A Three-Helix Face Against a Phosphohydrolase: Following a Minibinder Through Its Variants

The target is a phosphohydrolase from Actinomycetes, possibly one domain of the full protein. Enzymes of this broad kind use water to cleave phosphate bonds.

Target sequence: MSGNLGAPQVAAASLHDIGYAPALAHTGFHPLDGARWLQDQGVEERLVCLVAHHTAALVEAQRRGLRAELEEFCFEDSEVTDALWYADLTSSPIGEAVDVDTRLGEILVRYGPGTVVFDSITQARPGLEAAVRRVEGRLAALNRR

The binder is a minibinder of 87 residues.

Starting design: MVKEFIEFLLDQLNKYGDPDQKKNFKKYVKVYEATGSSDSIILGLLMFLFFSKVLSKKFKKKLSEKKKDEIYEEMLKLFNKFIKENK

Predicted structure:
């Protein structure tokens, strides 16, 4: 029997580690890896770029020395970007509902002051909160029809 | 059309997810509607990213790694098919 289980199992393990889940729960180190993986799968460039920059990933990339690598993917300043960041910031690591302050606070406690993640979230927080407020405003406008 | 993709994801949530995950799924459909975009690719991306989070963390049913990989590969195939059909 062909016992070549290494390649599929390695790919399967890599899929779970790629970080299509929110980068903030896992220090955001997966936005670049996830984007590159999607690109290799032939995903359209706009979508790959939206994944690469989700949840203000550039702030963390800069502190990790990966700014140039992440900037290979275009940043889109749009309602779509706001929506993606909102979804990431209002769901727990397993997809349960959470408000943005609770989510960010949990991350800051988990990583502690002086870490890359803590400093990145602290720096990005005003922009992250602004994106959430914009989405909430759009939802309120939609409900007023 | 994104319909086949979304139905696959909802089927997986019905089998292995919890009610709160399904509630969030529906909330993010409304978030897509609030963008004002008519581009269904955006809905697909939003749901792809959300479900990738759910799948990369433990589902409530504690699926084997092999089963999770099978679900992920099918999710990716359907997502790619959807992207291709909307070009």
């Amino acid at each position: 029997m062909s016992g070549n289980l290494g390649a599929p199992q390695v790919a399967a393990a890599s899929l779970h580690d790629i970080g299509y889940a929110p980068a903030l729960a896992h220090t955001g180190f997966h936005p670049l890896d996830g984007a590159r993986w999607l690109q290799d799968q032939g995903v359209e460039e706009r979508l790959v770029c939206l994944v690469a920059h989700h949840t203000a990933a550039l702030v963390e990339a800069q502190r990790r020395g990966l700014r140039a690598e992440l900037e290979e993917f275009c940043f889109e300043d749009s309602e779509v970007t706001d929506a993606l960041w909102y979804a990431d910031l209002t769901s727990s690591p397993i997809g349960e509902a959470v408000d943005v302050d609770t989510r960010l606070g949990e991350i800051l406690v988990r990583y502690g002051p002086g870490t890359v993640v803590f400093d990145s979230i602290t720096q990005a927080r005003p922009g992250l909160e602004a994106a959430v407020r914009r989405v909430e405003g759009r939802l309120a406008a939609l409900n007023r029809r | 059309m994104v319909k086949e993709f979304i139905e696959f994801l909802l089927d997986q949530l019905n089998k292995y997810g919890d009610p709160d995950q399904k509630k969030n799924f529906k909330k993010y459909v409304k978030v897509y509607e609030a963008t004002g975009s008519s581009d269904s690719i955006i809905l697909g991306l939003l749901m792809f990213l959300f479900f990738s989070k759910v799948l990369s963390k433990k589902f409530k049913k504690k699926l084997s790694e092999k089963k999770k990989d099978e679900i992920y590969e099918e999710m990716l195939k359907l997502f790619n098919k959807f992207i291709k059909e909307n070009k």

Every structure, contact and ranking here is computed; nobody has measured affinity, so each statement about binding is a prediction.

In the starting model, the binder lays its second, third and fourth helices against the target. Helix 2 runs beside the target loop from Ser91 to Ala97, where binder Asn24 hydrogen-bonds to the backbone of Gly95 and Glu96. Binder Asp18 and Asp20 sit near target Glu96, a pairing of like charges. Helix 3 supplies the greasy middle: binder Ile41, Ile42, Leu45 and Leu46 meet target Leu47, Leu50, Val51, Val80 and Leu84. Binder Lys53 forms a salt bridge with target Asp88, and binder Asp39 forms another with target Arg46. Helix 4 brings Tyr72, Leu76, Phe79 and Ile83 to target Leu15, Trp37 and Leu47. Each variant below is compared with the running best, and replaces it only by coming out ahead.

The first variant is Ile42Val + Phe50His, both in helix 3. Ile42 rests on target Val80, and Phe50 on target Gly95. The variant comes out behind in the prediction. Val42 keeps Val80, but His50 only grazes Ser91 and Gly95. A smaller side chain and a more polar one probably weaken this greasy surface, though the pair cannot be separated.

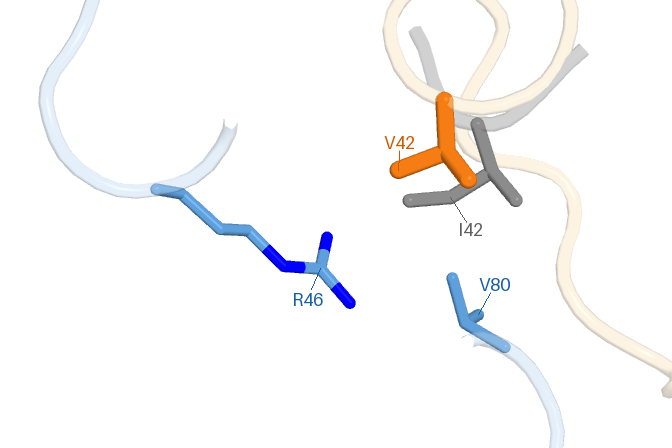
Close-up of Ile42Val with target residues Arg46 and Val80; the old side chain is gray, the new one orange and the target blue. In every panel, a dashed line is a polar contact in that particular model; the text goes by what most predictions agree on, which may be fewer bonds.

Next comes Leu46Val + Ser52Leu, again in helix 3. Leu46 packs against target Leu84, while Ser52 lies lightly against Tyr20 and Ala21. This too comes out behind. Val46 still reaches Leu84 and Leu52 finds target Leu15 and Ile18, but the binder shifts and its Phe48 loses Tyr20. The contacts gained and lost do not settle why the prediction falls.

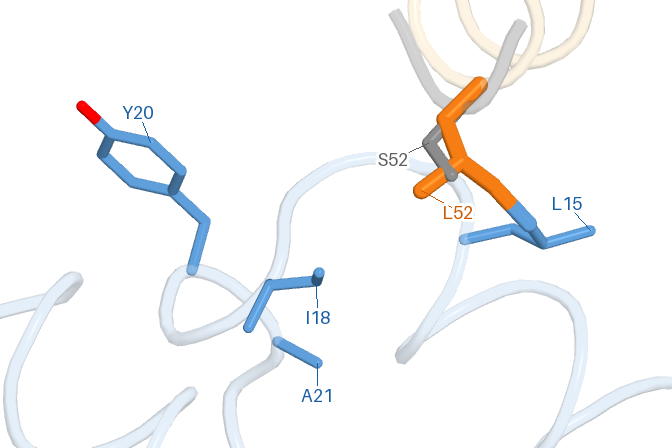
Close-up of Ser52Leu with target residues Leu15, Ile18, Tyr20 and Ala21.

The variant Glu33Pro + Leu45Met touches helices 2 and 3. Glu33 makes only slight contact with target Leu142; Leu45 sits among Leu47, Leu50, Val51 and Leu84. In the prediction it comes out level, so the running best stays as it was. Met45 now meets Val80 and Leu84, and Pro33 touches nothing steadily. Binder Asn24 and Tyr28 gain hydrogen bonds to target Ser91 but lose others to the loop's backbone, so gains and losses may roughly cancel.

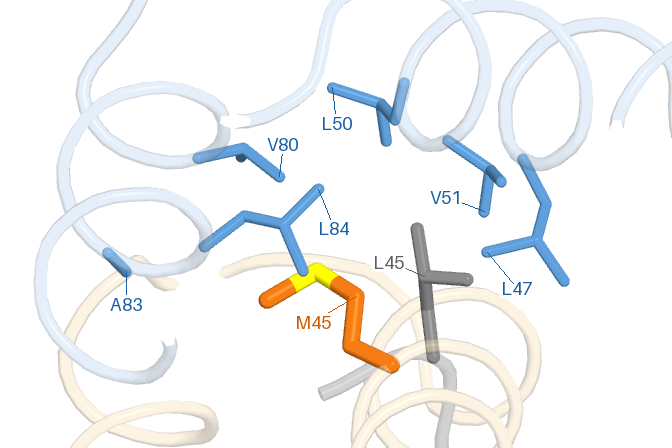
Close-up of Leu45Met with target residues Leu47, Leu50, Val51, Val80, Ala83 and Leu84.

Asn24Tyr + Ser56Asn follows. Asn24 holds the backbone of target Gly95 and Glu96 and packs on Ala97; Ser56, in a loop, lies close to His16 and Ala21. The result comes out behind. Tyr24 keeps only Ala97, although Asn56 gains a hydrogen bond to target His16. Losing the small polar side chain that paired with the loop's backbone is a likely cost.

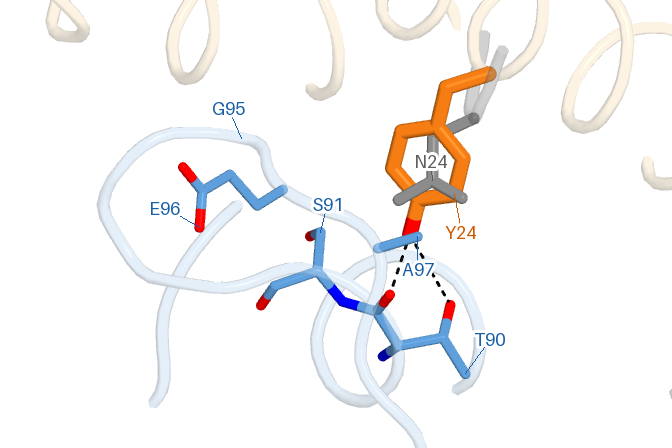
Close-up of Asn24Tyr with target residues Thr90, Ser91, Gly95, Glu96 and Ala97.

In Lys27Glu + Lys30Ile, two helix 2 lysines change. Lys27 lies lightly against target Tyr86 and Thr90, and Lys30 against Leu139, Leu142 and Asn143. The variant comes out far behind. Glu27 has no steady contact and Ile30 only brushes Leu139, while Asn24 loses its hydrogen bond to the backbone of Glu96. Ile30 cannot hydrogen-bond through its side chain, which may matter beside a polar residue such as Asn143.

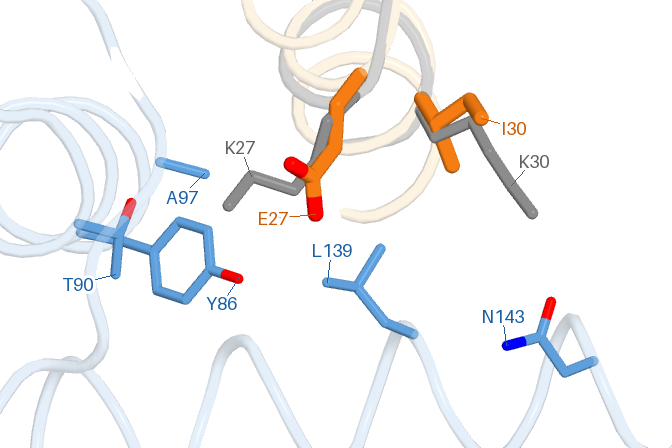
Close-up of Lys30Ile and Lys27Glu with target residues Tyr86, Thr90, Ala97, Leu139 and Asn143.

Lys30Arg + Leu46Phe returns to two positions already seen: Lys30 near target Leu142 and Asn143, and Leu46 on Leu84. Here the variant comes out ahead, and both substitutions are carried forward. Arg30 packs on Leu142 and hydrogen-bonds to Asn143; Phe46 covers Ala83 as well as Leu84. Binder Lys27 also gains hydrogen bonds to Thr90. The larger side chains plausibly help by filling more of the surface, but their shares are unknown.

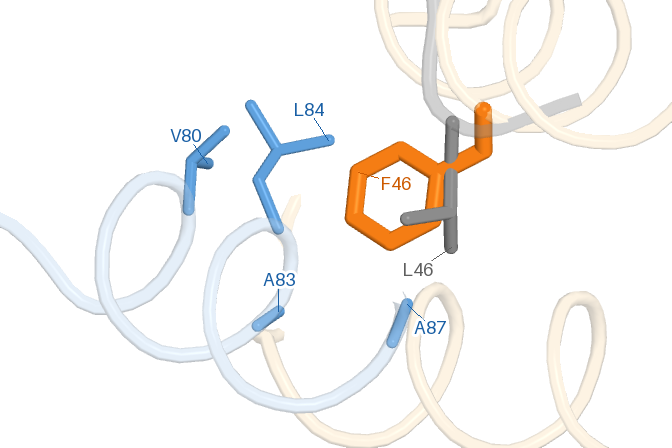
Close-up of Leu46Phe with target residues Val80, Ala83, Leu84 and Ala87.

Asn80Lys + Ile83Leu moves to helix 4, where Asn80 grazes target Val43 and Ile83 packs on Leu47. It comes out ahead, giving a new running best. Lys80 hydrogen-bonds to and packs on target Gln41, while Leu83 touches both Val43 and Leu47. A longer polar side chain beside a glutamine, and a greasy one beside a valine and a leucine, both seem reasonable matches.

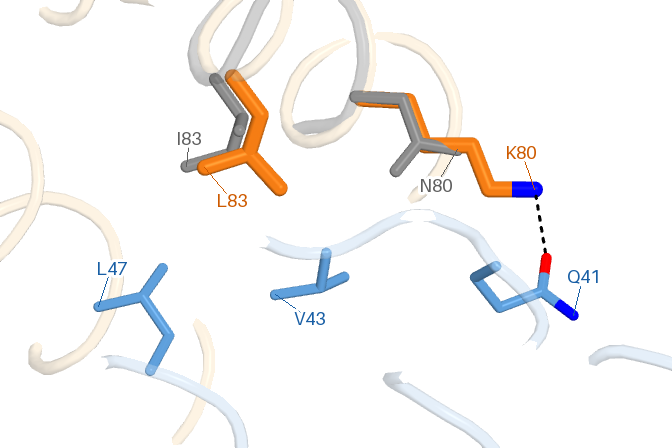
Close-up of Ile83Leu and Asn80Lys with target residues Gln41, Val43 and Leu47.

Asn24Leu + Lys66Glu is tried next. In the running best, Asn24 hydrogen-bonds to target Ser91 and to the backbone of Gly95, and packs on Gly95, Glu96 and Ala97; Lys66 touches nothing steadily. The prediction puts this variant behind. Leu24 still lies on the same loop, and Glu66 remains free of the target, but Asp18 and Gln21 lose Glu96. Leucine's inability to hydrogen-bond through its side chain probably counts against it.

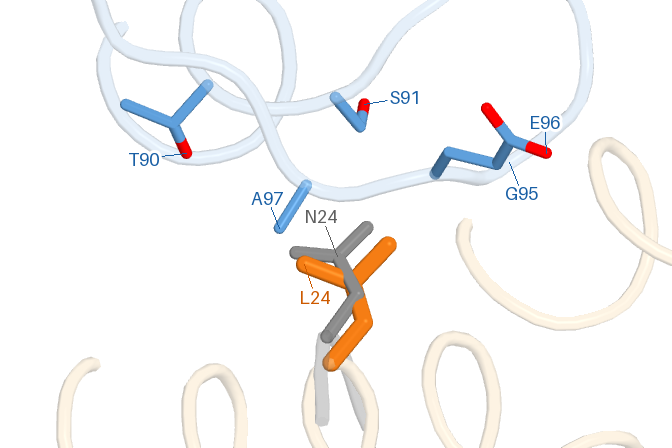
Close-up of Asn24Leu, as paired with Lys66Glu, with target residues Thr90, Ser91, Gly95, Glu96 and Ala97.

Now Asn24Leu is paired with Thr35Ile. Thr35, also in helix 2, packs on target Glu79 and Val80. This combination comes out far behind. Leu24 touches Ser91, Glu96 and Ala97 without hydrogen bonds; Ile35 keeps its neighbors and adds Ala83. The binder shifts, and Asp18 and Asp20 lose their packing on Glu96. The lost polar pairing at 24 is again a plausible cost, but the extra size at 35 may contribute.

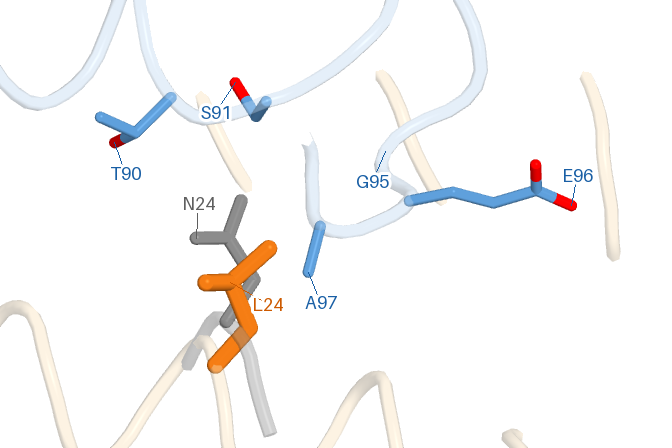
Close-up of Asn24Leu, as paired with Thr35Ile, with target residues Thr90, Ser91, Gly95, Glu96 and Ala97.

Lys66Glu + Tyr72Trp changes helix 4. Lys66 has no steady contact, and Tyr72 just reaches target Leu15. The variant comes out ahead and becomes the running best. Trp72 packs on target Tyr20 and Trp37, and in helix 3 Leu45 gains Val51 while Leu49 gains Leu84. A broad aromatic side chain between two aromatic residues is a likely contributor; Glu66 still touches nothing, so its part is unclear.

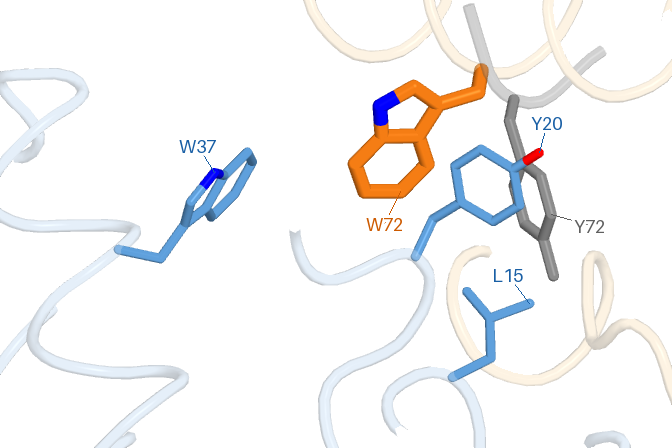
Close-up of Tyr72Trp with target residues Leu15, Tyr20 and Trp37.

With Ile42Tyr + Val54Trp, helix 3 takes on two large aromatics. Ile42 packs on target Arg46 and Val80, and Val54 lies near Ile94 and Gly95. Far behind is where this one comes out. Tyr42 does hydrogen-bond to Arg46 and reach Leu47 and Leu50, and Trp54 packs on Ile94 and Gly95. Yet the binder shifts and Asp18 loses Glu96, perhaps because the added bulk does not fit the existing arrangement.

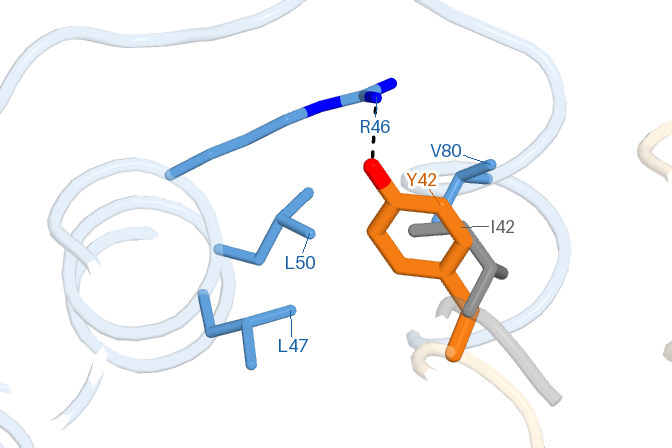
Close-up of Ile42Tyr with target residues Arg46, Leu47, Leu50 and Val80.

Leu49Phe + Asp69Glu pairs a helix 3 position with one in helix 4. Leu49 packs on target Val51 and Leu84; Asp69 has no steady contact. The prediction has it coming out behind. Phe49 spreads over Ile18, His54, Leu84 and Asp88, while Glu69 merely nears Leu5. Elsewhere, Ile42 loses Arg46 and Leu45 loses Val51, so the larger ring may gain its contacts at its neighbors' expense.

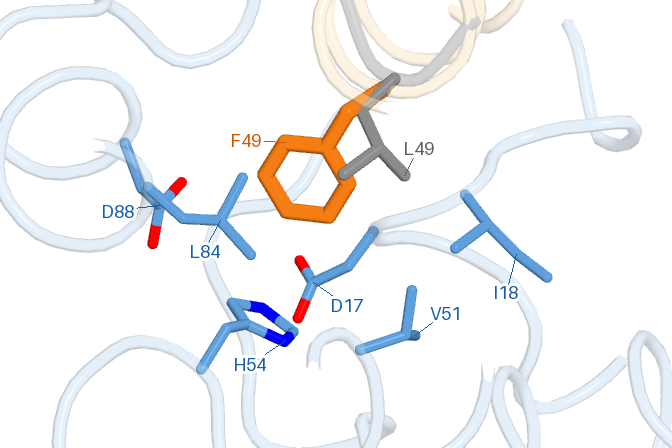
Close-up of Leu49Phe with target residues Asp17, Ile18, Val51, His54, Leu84 and Asp88.

Asp20Ile + Arg30Asn alters helix 2. Asp20 packs on target Glu96 despite the like charge, and its backbone hydrogen-bonds with that of Ala97; Arg30 packs on Leu142 and hydrogen-bonds to Asn143. The variant comes out behind. Ile20 touches Glu96 and Ala97, but the backbone pairing is gone, and Asn30 only grazes Leu139 and Leu142. The shorter side chain at 30 probably gives up useful reach.

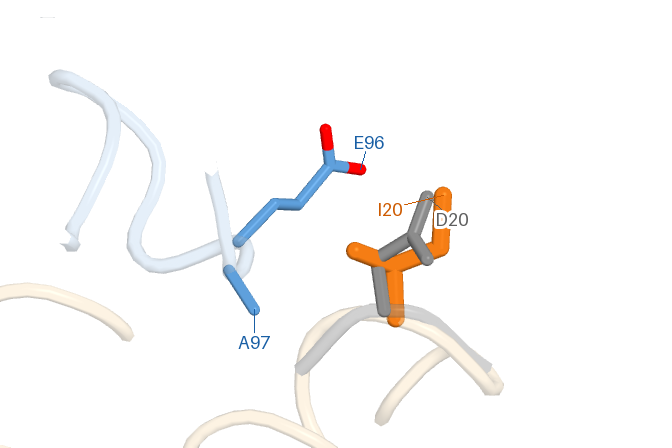
Close-up of Asp20Ile with target residues Glu96 and Ala97.

In Asn24Leu + Ser56Leu, Asn24 again gives up its place beside target Ser91 and Gly95, and Ser56, which grazes His16, Pro93 and Ile94, becomes greasy. The pair comes out behind. Leu24 keeps only Ala97, Leu56 touches nothing steadily, and Asp18 and Asp20 move off Glu96. The missing hydrogen bonds at 24 are the likeliest loss.

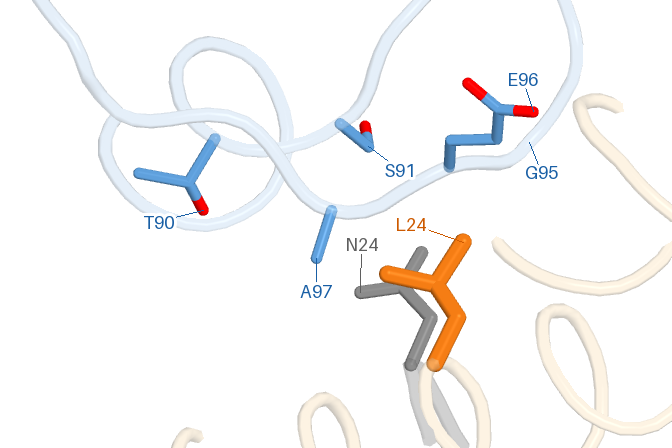
Close-up of Asn24Leu, as paired with Ser56Leu, with target residues Thr90, Ser91, Gly95, Glu96 and Ala97.

Ser52Arg + Phe59Ile comes next. Ser52 lies lightly on target Leu15 and Tyr20, and Phe59, in a loop, is clear of the target. It comes out far behind. Neither new side chain makes steady contact, the binder shifts, and Asn24 loses its packing on Gly95. A large charged side chain may sit poorly beside a leucine and a tyrosine, though the effect of Ile59 cannot be excluded.

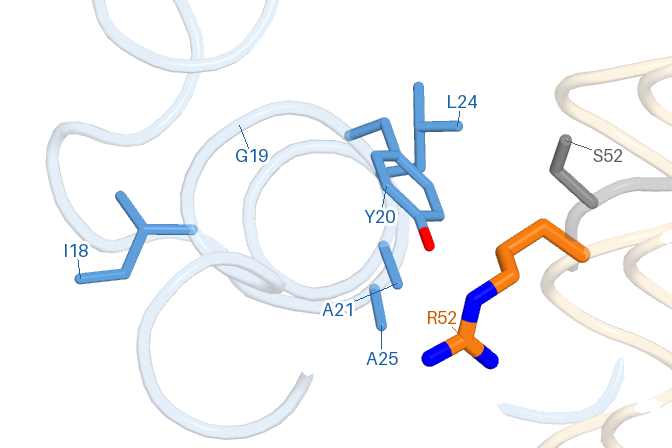
Close-up of Ser52Arg with target residues Ile18, Gly19, Tyr20, Ala21, Leu24 and Ala25.

Thr35Leu + Lys80His tests helices 2 and 4 together. Thr35 packs on target Glu79 and Val80; Lys80 hydrogen-bonds to and packs on Gln41. The outcome is far behind. Leu35 turns to Ala83 and Arg138, and His80 keeps the hydrogen bond but not the packing. Asn24 also loses its hydrogen bond to Ser91. The shorter side chain at 80 and the bulkier one at 35 are both possible causes.

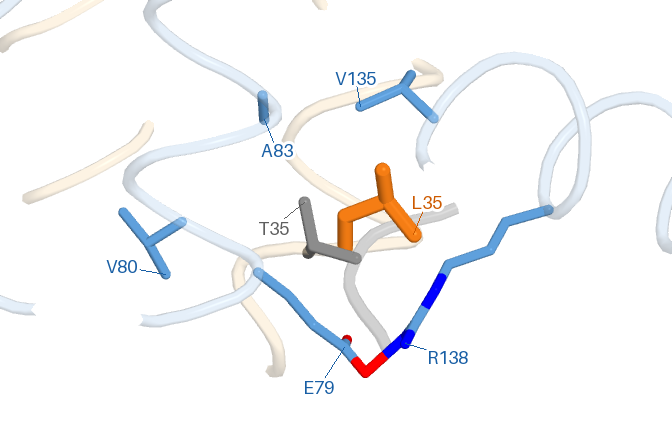
Close-up of Thr35Leu with target residues Glu79, Val80, Ala83, Val135 and Arg138.

Leu49Phe + Trp72Tyr brings back two earlier side chains. Leu49 holds target Val51 and Leu84, and Trp72 holds Tyr20 and Trp37. Together the changes come out far behind. Phe49 moves to Ala87 and Ser91, while Tyr72 only brushes Val10. The smaller aromatic at 72 probably gives up valuable surface, with Phe49 perhaps adding to the damage.

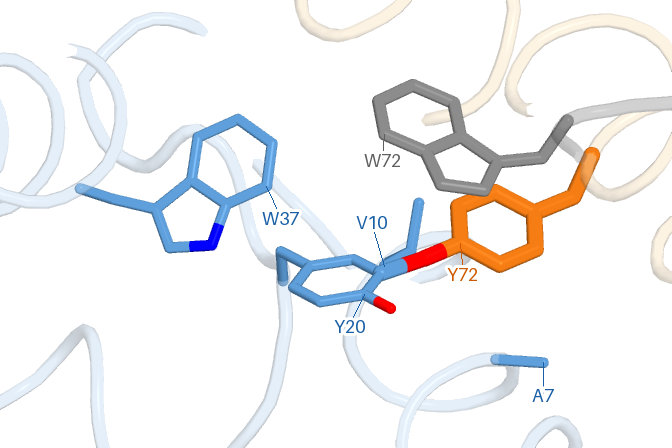
Close-up of Trp72Tyr with target residues Ala7, Val10, Tyr20 and Trp37.

Asp20Glu + Leu49Thr keeps the charge at 20 but lengthens its side chain, and makes 49 smaller and more polar. Asp20 packs on target Glu96 and pairs through its backbone with Ala97; Leu49 packs on Val51 and Leu84. The variant comes out far behind. Glu20 still packs on Glu96 without the backbone pairing, and Thr49 leaves its greasy neighbors for His16. Threonine is probably a poor replacement for leucine here.

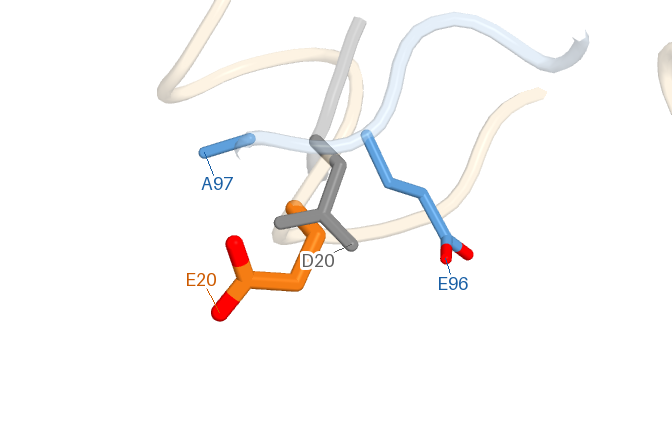
Close-up of Asp20Glu with target residues Glu96 and Ala97.

The overall best is therefore the variant that introduced Lys66Glu + Tyr72Trp, which also carries Lys30Arg, Leu46Phe, Asn80Lys and Ile83Leu. It comes out far ahead of the starting design in the prediction.

Final design: MVKEFIEFLLDQLNKYGDPDQKKNFKKYVRVYEATGSSDSIILGLFMFLFFSKVLSKKFKKKLSEEKKDEIWEEMLKLFKKFLKENK

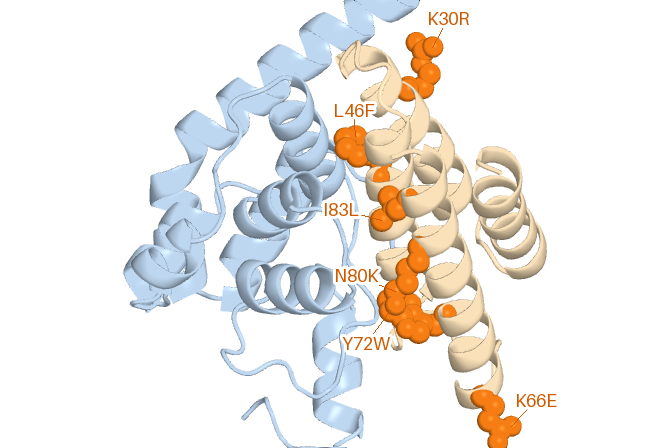
The whole final complex, with the target pale blue, the binder pale orange and the side chains that differ from the start shown as orange spheres.

What does this target want from a binder? Along its loop from Ser91 to Ala97, the predictions favor a small polar side chain at binder position 24: asparagine outranks tyrosine once and leucine three times, always with a second substitution present. Aspartate at 20 also holds its place against isoleucine and glutamate, despite the nearby Glu96. At 30, the predictions favor arginine, long enough to pack on Leu142 and hydrogen-bond to Asn143.

Across the greasy center, they favor phenylalanine at 46, facing Ala83 and Leu84, and leucine at 49, facing Val51 and Leu84. More bulk is not always better: phenylalanine at 49 and tyrosine at 42 both appear in variants that fall behind, as do isoleucine and leucine at 35, where threonine stays. On helix 4, they favor tryptophan at 72 against Tyr20 and Trp37, lysine at 80 beside Gln41, and leucine at 83 against Val43 and Leu47.

The patterns to avoid are greasy replacements that give up hydrogen bonds to the loop, short side chains where reach is needed, and added bulk that shifts the binder. Because substitutions came in pairs, these are leanings for each position, not isolated effects.